Fitting a nanobody to the charged and oily face of a monooxygenase

How does a protein grip a surface where charges and oily side chains lie side by side? Covering the oily groups releases water, which favors binding, but covering a charge is costly unless it finds a partner. Our target, an antibiotic biosynthesis monooxygenase from Streptomycetaceae, poses this problem across a patch of helix, loop and strand.

Target sequence: MSVQATNTFHTKPGRAGELISTLRRVLPDTLTHGGCEEIRLWRDQDDEDRVVSITRWTTRGDYESYLTWREGTGDTAMFRELLTEDMEVRYYDEVFTAEA

Starting nanobody: QVQLQESGGGLVQAGGSLRLSCAASGRTDSILVVGWFRQAPGKEREFVATIFSDLLFTYYTDSVKGRFTISRDNAKNTVYLQMNSLKPDDTAVYYCAALTGGGPRITEADGYDYWGQGTQVTVSS

Here is the predicted structure of the unmutated complex.
């Protein structure tokens, strides 16, 4: 079964646009990493300095492999400049789906 | 090229606390991830916790969540594992390990290139 991974970013005041611009540039190559099925990037409506990536993966291990790969690219160095806290990562199983 | 040295192990009663240290030397700028693993007698080495060098997050196996905290001091090239509310089931040799090449899964020992010699943690009932 596929796994949803959420990764929550908390940016410095007014810096979410820079984070989003960076993520828009670098996230698409995530789809070329084995097991990535879907990428969605969301911005909180009530806290504009909070951004969430929601990704679907064939397995949790595929996402964990991707994380070490991304670390090795050097792309994550920008996170130290833009973020105020550690990223929060959570993994979800689908419990229920209702279709329109 | 990377050397790791654990310290801080010992004997503690259930409910007690210990802090393990993993001091890194050598080419420490090549380290992507530091992980803690543990091995009880007769069991395979199991993943405990990990911390990324640049990516700002940590990850824990379920059995230690809320009790263990991994952290780092970059000035000292040292990673810590604070272990609280220890249980007899936590008894093991604890190893720190460094991952220097991207792609491996953080929970799989085979992906880690460098290992410390281990430090014994014994939790008595």
């Amino acid at each position: 079964m596929s796994v949803q991974a959420t990764n929550t970013f908390h940016t410095k005041p007014g810096r979410a646009g820079e984070l989003i611009s960076t993520l828009r540039r670098v996230l698409p190559d995530t789809l070329t990493h084995g097991g990535c099925e879907e990428i969605r990037l969301w911005r909180d409506q009530d806290d504009e300095d909070r951004v969430v990536s929601i990704t679907r993966w064939t397995t949790r291990g595929d996402y964990e492999s991707y994380l070490t790969w991304r670390e090795g690219t050097g792309d994550t160095a920008m996170f130290r400049e833009l973020l105020t806290e550690d990223m929060e990562v959570r993994y979800y199983d689908e419990v229920f789906t209702a279709e329109a | 090229q990377v050397q790791l040295q654990e310290s801080g192990g010992g004997l503690v009663q259930a409910g007690g606390s210990l802090r393990l240290s993993c001091a890194a030397s050598g080419r420490t700028d090549s380290i992507l991830v530091v992980g803690w693993f543990r091995q009880a007698p007769g069991k395979e080495r199991e993943f405990v916790a990990t911390i990324f060098s640049d990516l700002l997050f940590t990850y824990y196996t379920d059995s230690v969540k809320g009790r263990f905290t991994i952290s780092r001091d970059n000035a000292k090239n040292t990673v810590y594992l604070q272990m609280n509310s220890l249980k007899p089931d936590d008894t093991a040799v604890y190893y720190c390990a460094a991952l220097t090449g991207g792609g491996p899964r953080i929970t799989e020992a085979d992906g880690y290139d460098y290992w410390g010699q281990g430090t014994q943690v014994t939790v008595s009932s």

The 125-residue nanobody reaches the site with its three binding loops, CDR1, CDR2 and CDR3. Numbering runs sequentially along each chain and follows no antibody scheme. Every structure and binding outcome here is a computational prediction, and none is measured.

Each round makes substitutions in the nanobody and compares the variant with the parent, the best design up to that point.

1. Q: What's the predicted binding outcome of L55S/R105L? A: A reduction. In the parent, CDR2's Leu55 nestles among the target's Leu67, Thr76, Phe79 and Met87, while CDR3's Arg105 rests on target Gly61. The variant cannot be placed reliably on the target. A small, polar serine would plausibly leave that oily pocket underfilled, though either substitution could be responsible.

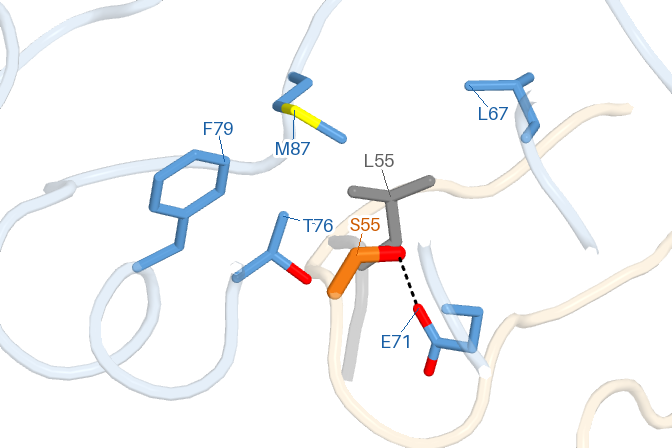
L55S beside target Leu67, Glu71, Thr76, Phe79 and Met87, with the old side chain gray, the new one orange and target residues blue. Throughout, dashed lines are the polar contacts of just the one model drawn; some don't hold up in repeat predictions, and the text doesn't count them.

2. Q: Is D54N/G102Y modelled as a weaker or stronger partner for the target? A: Weaker, it appears. CDR2's Asp54 forms a salt bridge with target Arg80 and a backbone hydrogen bond to target Glu71, whose negative charge sits awkwardly near its own. CDR3's Gly102 only grazes target Thr68 and Trp69. Asparagine would remove both attraction and repulsion, and tyrosine adds bulk, but without a dependable model of the complex the cause stays open.

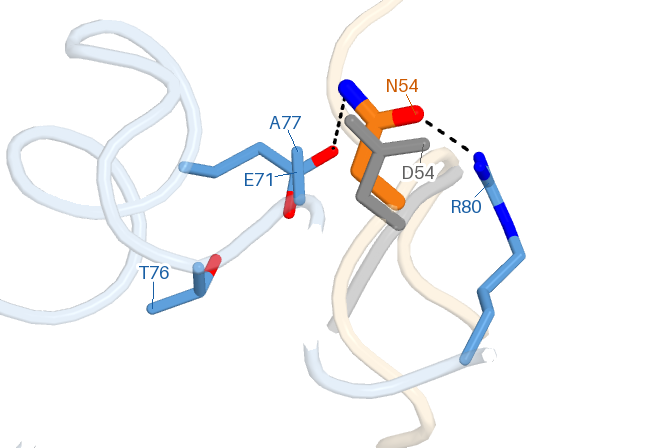
D54N with target Glu71, Thr76, Ala77 and Arg80.

3. Q: True or false: L56K is expected to cost the nanobody some binding. A: True, predicted binding drops. CDR2's Leu56 lies against target Arg80 and Leu83, and its backbone hydrogen-bonds to that of target Met87. The lysine variant finds no convincing placement, perhaps because it trades a compact oily group for a positive charge beside an arginine.

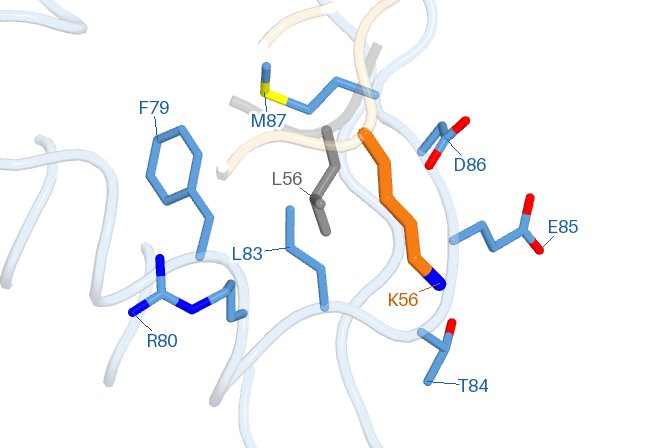
L56K overlaid on the parent's pose, near target Arg80, Leu83 and Met87.

4. Q: If D54T/Y59L were made, would predicted binding suffer? A: Yes, it would. Both sit in CDR2. Threonine cannot keep Asp54's salt bridge to target Arg80, and leucine lacks the hydroxyl that lets tyrosine hydrogen-bond, as Tyr59 does with target Arg60. The variant's binding geometry is uncertain, and the two effects cannot be separated.

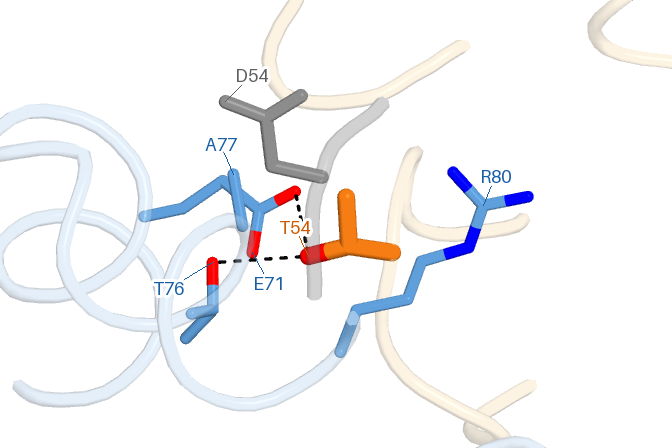
D54T with target Glu71, Thr76, Ala77 and Arg80.

5. Q: What does L56F do to computed binding? A: It reduces it. Phenylalanine keeps this CDR2 position oily, yet no trustworthy complex emerges. Taken with the lysine result, this suggests that the space beside target Arg80 and Leu83 suits leucine's size and branched shape.

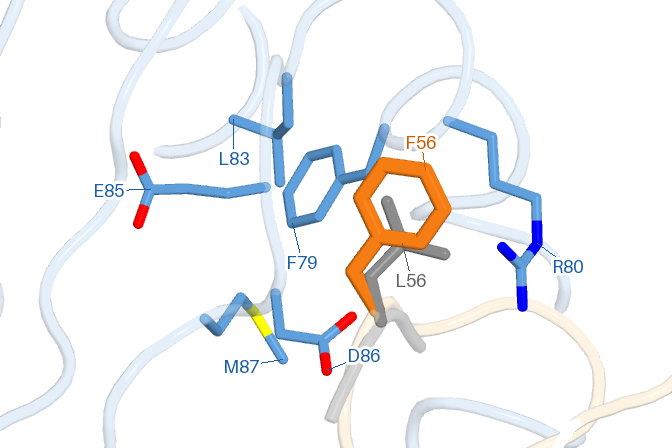
L56F near target Phe79, Arg80, Leu83 and Met87.

6. Q: Is S53D/L56R predicted to be a weaker or stronger partner? A: Weaker, with no well-defined binding mode. CDR2's Ser53 makes a backbone hydrogen bond to target Glu71, so aspartate would bring acid close to acid, while arginine at 56 would face the target's Arg80. Either could hurt, and the loss fits the earlier replacements of Leu56.

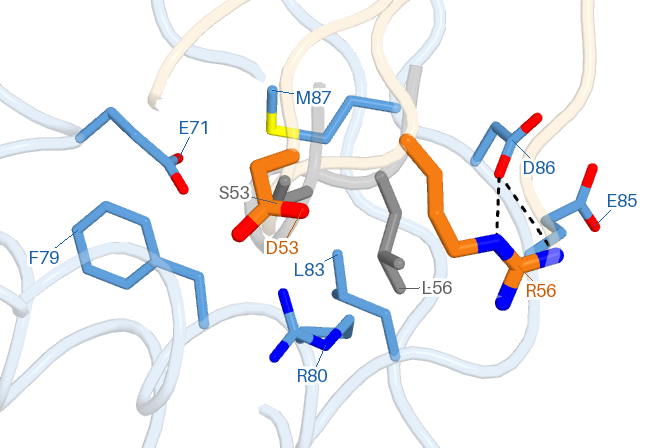
S53D/L56R near target Glu71, Arg80, Leu83 and Met87.

7. Q: True or false: P104A would cost some predicted binding. A: False; it gains in the model. This CDR3 position makes a backbone hydrogen bond to target Thr68 as either proline or alanine, so the contacts don't explain the gain. Losing proline's ring may let the loop settle differently. The variant becomes the parent.

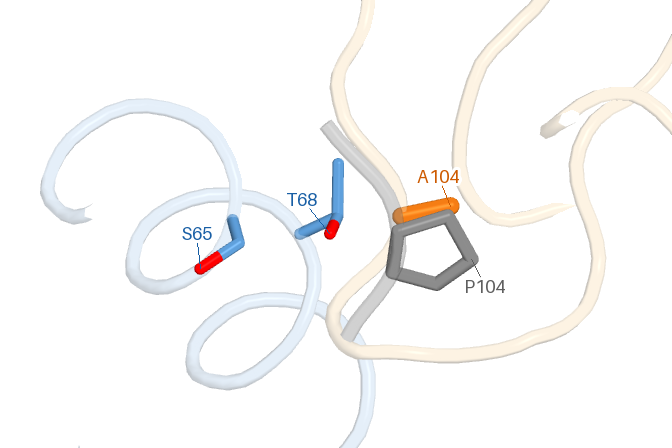
P104A with target Ser65 and Thr68.

8. Q: If L99H/A104H were made, would modelled binding suffer? A: Yes, severely. Both CDR3 positions meet the target's helix at Thr68, Leu99 through packing and Ala104 through its backbone. Two polar rings may crowd that spot, but the variant has no reliable placement to confirm it.

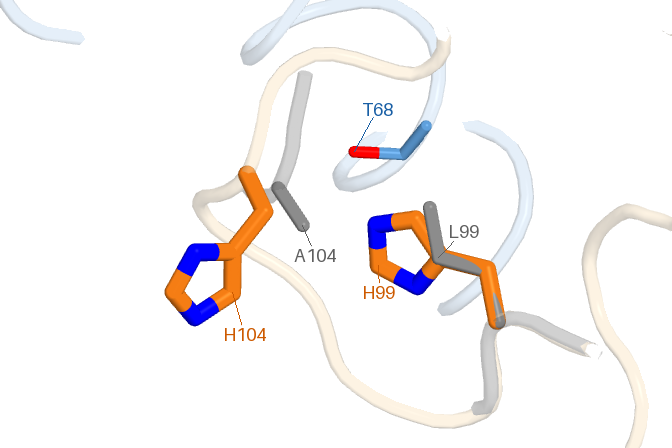
L99H/A104H overlaid on the parent's pose, beside target Thr68.

9. Q: What's the predicted binding outcome of T58R? A: An improvement. In the parent, CDR2's Thr58 hydrogen-bonds to Asp86 in a target loop. Arginine forms a salt bridge there, and pairing opposite charges probably outweighs the contact that the nanobody's Leu56 loses with the same aspartate. Arg58 is carried forward.

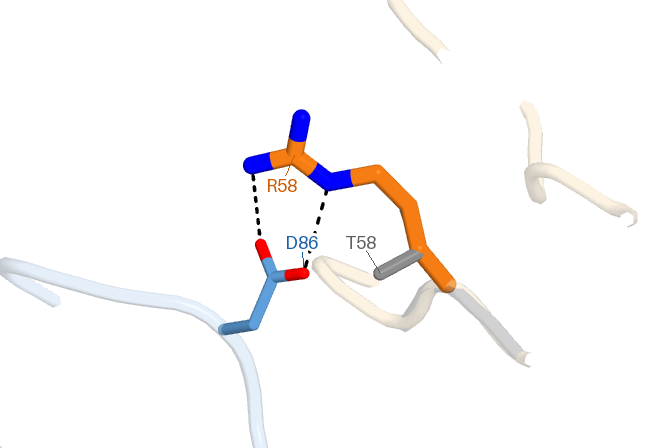
T58R with target Asp86.

10. Q: Does F52W/L55K make a weaker or stronger partner in the model? A: Much weaker, it appears. CDR2's Phe52 lies on the target helix across Leu67, Thr68 and Glu71, and Leu55 sits against target Thr76, Phe79 and Met87. The variant yields no credible complex. Burying lysine's charge in an oily pocket should be costly, although the larger ring at 52 may also contribute.

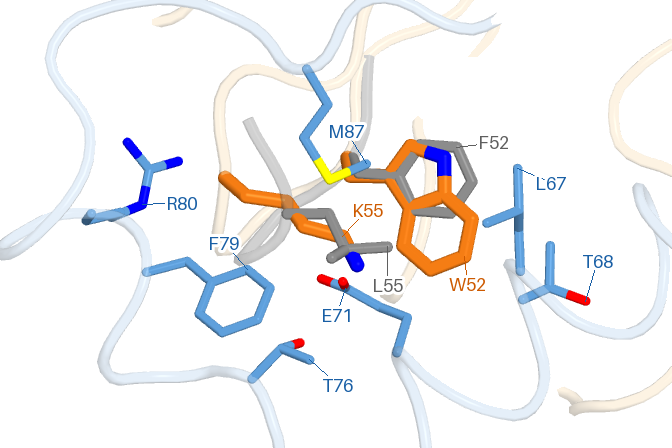
F52W/L55K overlaid on the parent's pose, near target Leu67, Thr68, Glu71, Phe79 and Met87.

11. Q: True or false: F52R is expected to cost binding. A: True, and the predicted loss is large. Arginine might seem a natural partner for target Glu71, but the variant cannot be positioned with confidence. Phenylalanine's flat face probably covers target Leu67 and Thr68 in a way a flexible, charged chain cannot.

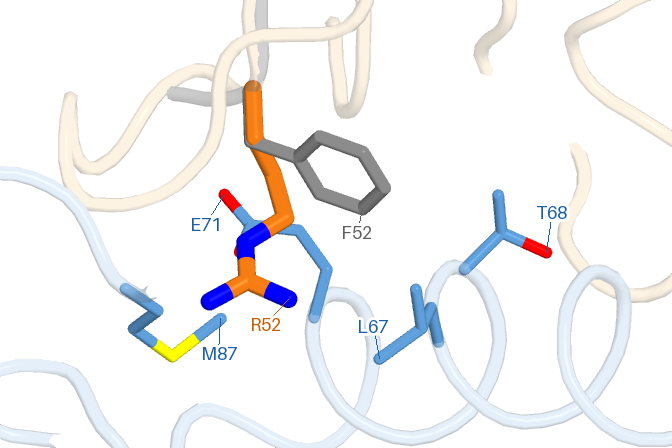
F52R overlaid on the parent's pose, with target Leu67, Thr68, Glu71 and Met87.

12. Q: If V33L were made, would computed binding suffer? A: Yes, it would. Valine and leucine at this CDR1 position both just brush target Thr68. Elsewhere, the nanobody's Arg105 gains a salt bridge to target Asp62, and its Leu56 loses contact with target Glu85. These mixed shifts don't clearly explain the decline.

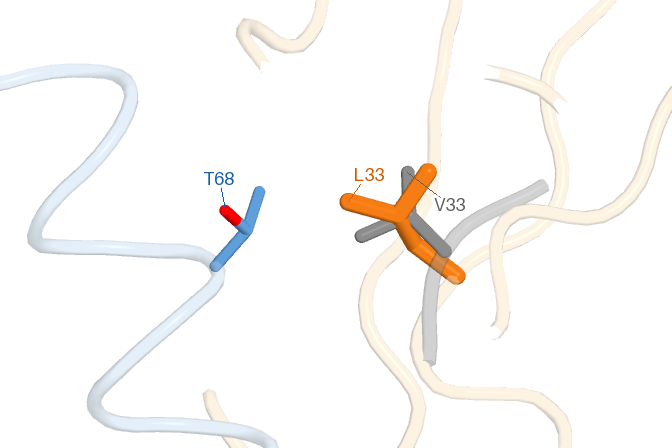
V33L with target Thr68.

13. Q: What's the modelled outcome of D54L? A: An improvement in predicted binding. In this parent, Asp54 touches target Ala77 and remains near Glu71's like charge, without its original salt bridge. Leucine keeps the backbone hydrogen bond and packs against target Glu71, Gly74 and Ala77. The nanobody's Gly103 also gains a backbone hydrogen bond to target Ser65, while its Leu56 loses touch with target Glu85. Added packing and relief of repulsion likely both help. Asparagine and threonine also removed the charge, but they are polar and came with other substitutions. Leu54 joins the parent.

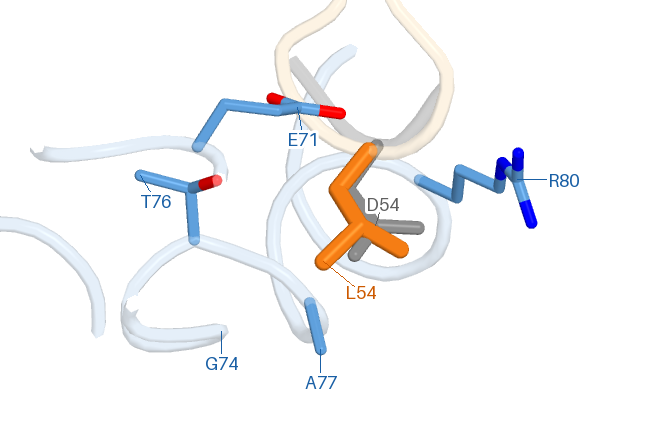
D54L with target Glu71, Gly74, Thr76, Ala77 and Arg80.

14. Q: Is F52P expected to be a weaker or stronger partner? A: Far weaker, it appears. Of phenylalanine's three target contacts, proline keeps Glu71 and gives up Leu67 and Thr68. The nanobody's Gly103 also loses its bond to target Ser65. New contacts from its Tyr59 to target Glu64 and Tyr91, and from its Ile106 to Glu64, apparently cannot make up for uncovering the helix.

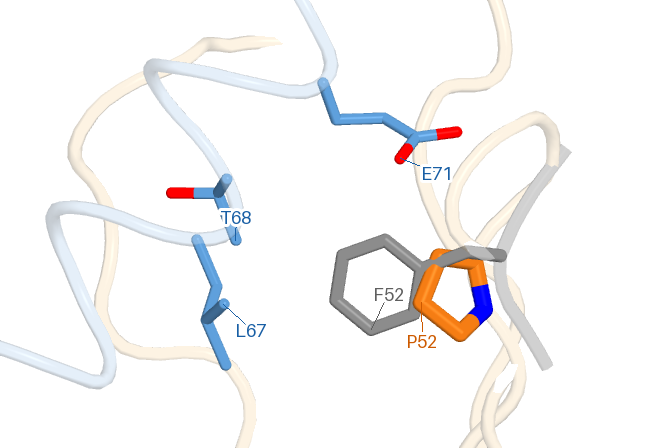
F52P with target Leu67, Thr68 and Glu71.

15. Q: True or false: F52W would cost some predicted binding. A: True, a great deal. Tryptophan touches the same three target residues as phenylalanine, but the nanobody's Phe57 loses its contact with target Leu67. The larger ring may disturb its neighbor's fit. This substitution alone could therefore account for the loss in round 10.

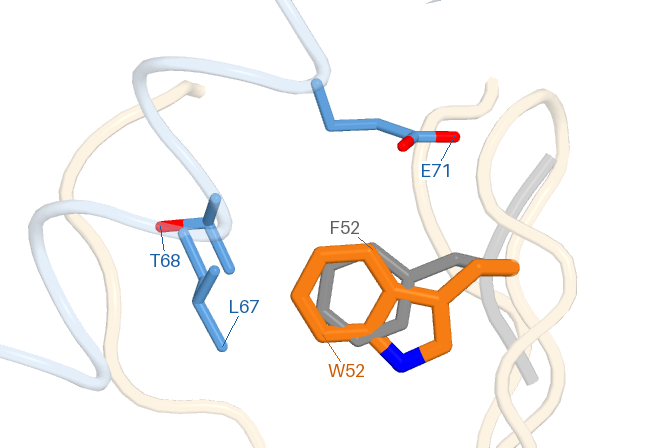
F52W with target Leu67, Thr68 and Glu71.

16. Q: If G101Q/A104P were made, would predicted binding suffer? A: No, it would actually improve. In CDR3, Gly101 skims target Thr68, whereas glutamine makes no lasting contact. The restored Pro104 keeps the backbone hydrogen bond to Thr68, and the nanobody's Arg105 gains packing against target Glu64. A change in loop shape may be responsible, but neither substitution can be credited alone, especially as alanine beat proline in round 7. Both are carried forward.

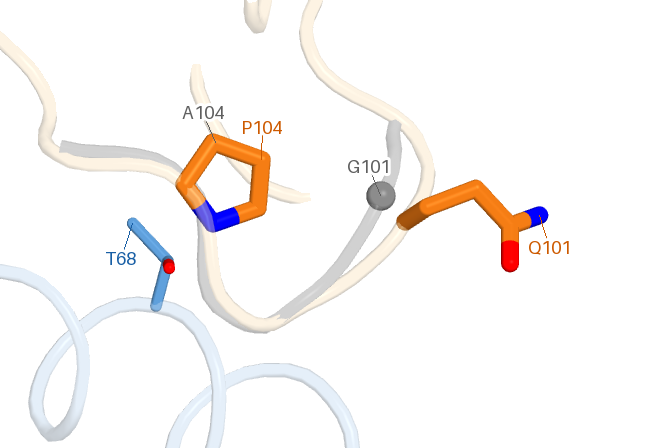
G101Q/A104P with target Thr68.

17. Q: What's the predicted binding outcome of A109P? A: No meaningful shift. Neither alanine nor proline at this CDR3 position holds a contact with the target, which fits the neutral result. The parent keeps Ala109.

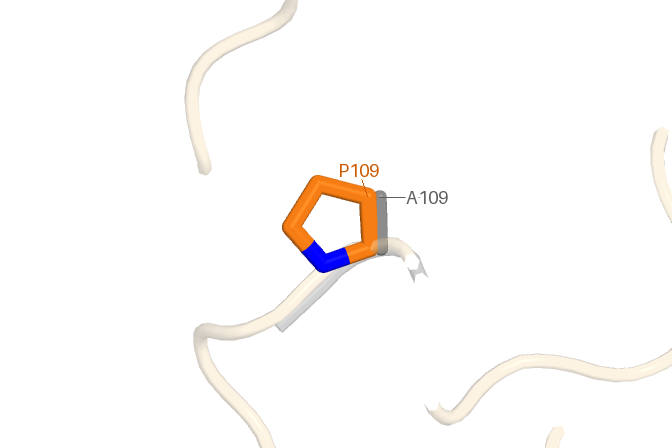
A109P, with no target residue close enough to be drawn.

The best design is the round 16 variant, which differs from the start by D54L/T58R/G101Q. Its interface is modelled with confidence, and its predicted binding is far better than the starting nanobody's.

Final nanobody: QVQLQESGGGLVQAGGSLRLSCAASGRTDSILVVGWFRQAPGKEREFVATIFSLLLFRYYTDSVKGRFTISRDNAKNTVYLQMNSLKPDDTAVYYCAALTQGGPRITEADGYDYWGQGTQVTVSS

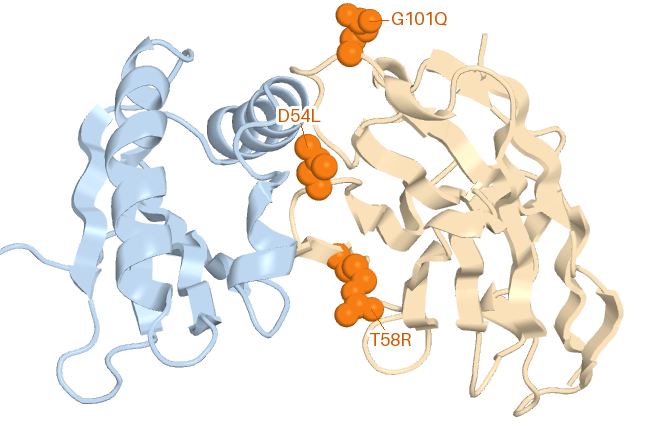
The whole final complex, with the target pale blue, the nanobody pale orange and side chains that differ from the start as orange spheres.

So what does this target want? The predictions favor a closely fitted, oily CDR2. That means phenylalanine at 52 on the target's helix, leucine at 54 against target Gly74 and Ala77, leucine at 55 by target Phe79 and Met87, and leucine at 56 beside target Arg80 and Leu83. Phe57, never varied here, covers target Leu67 and Val89.

Polar contacts frame that core. The backbone of nanobody residues 53 to 55 hydrogen-bonds to target Glu71, and that of Gly103 and Pro104 to target Thr68. The models favor arginine at 58, opposite target Asp86, while the nanobody's Arg105 pairs with target Glu64 and its Tyr59 bonds to target Arg60.

The predictions argue against an acid next to target Glu71, positive charges in the oily core, and larger rings at 52 or 56. Phe52 looks least forgiving, since a smaller, a larger and a charged replacement each bring a steep loss in predicted binding.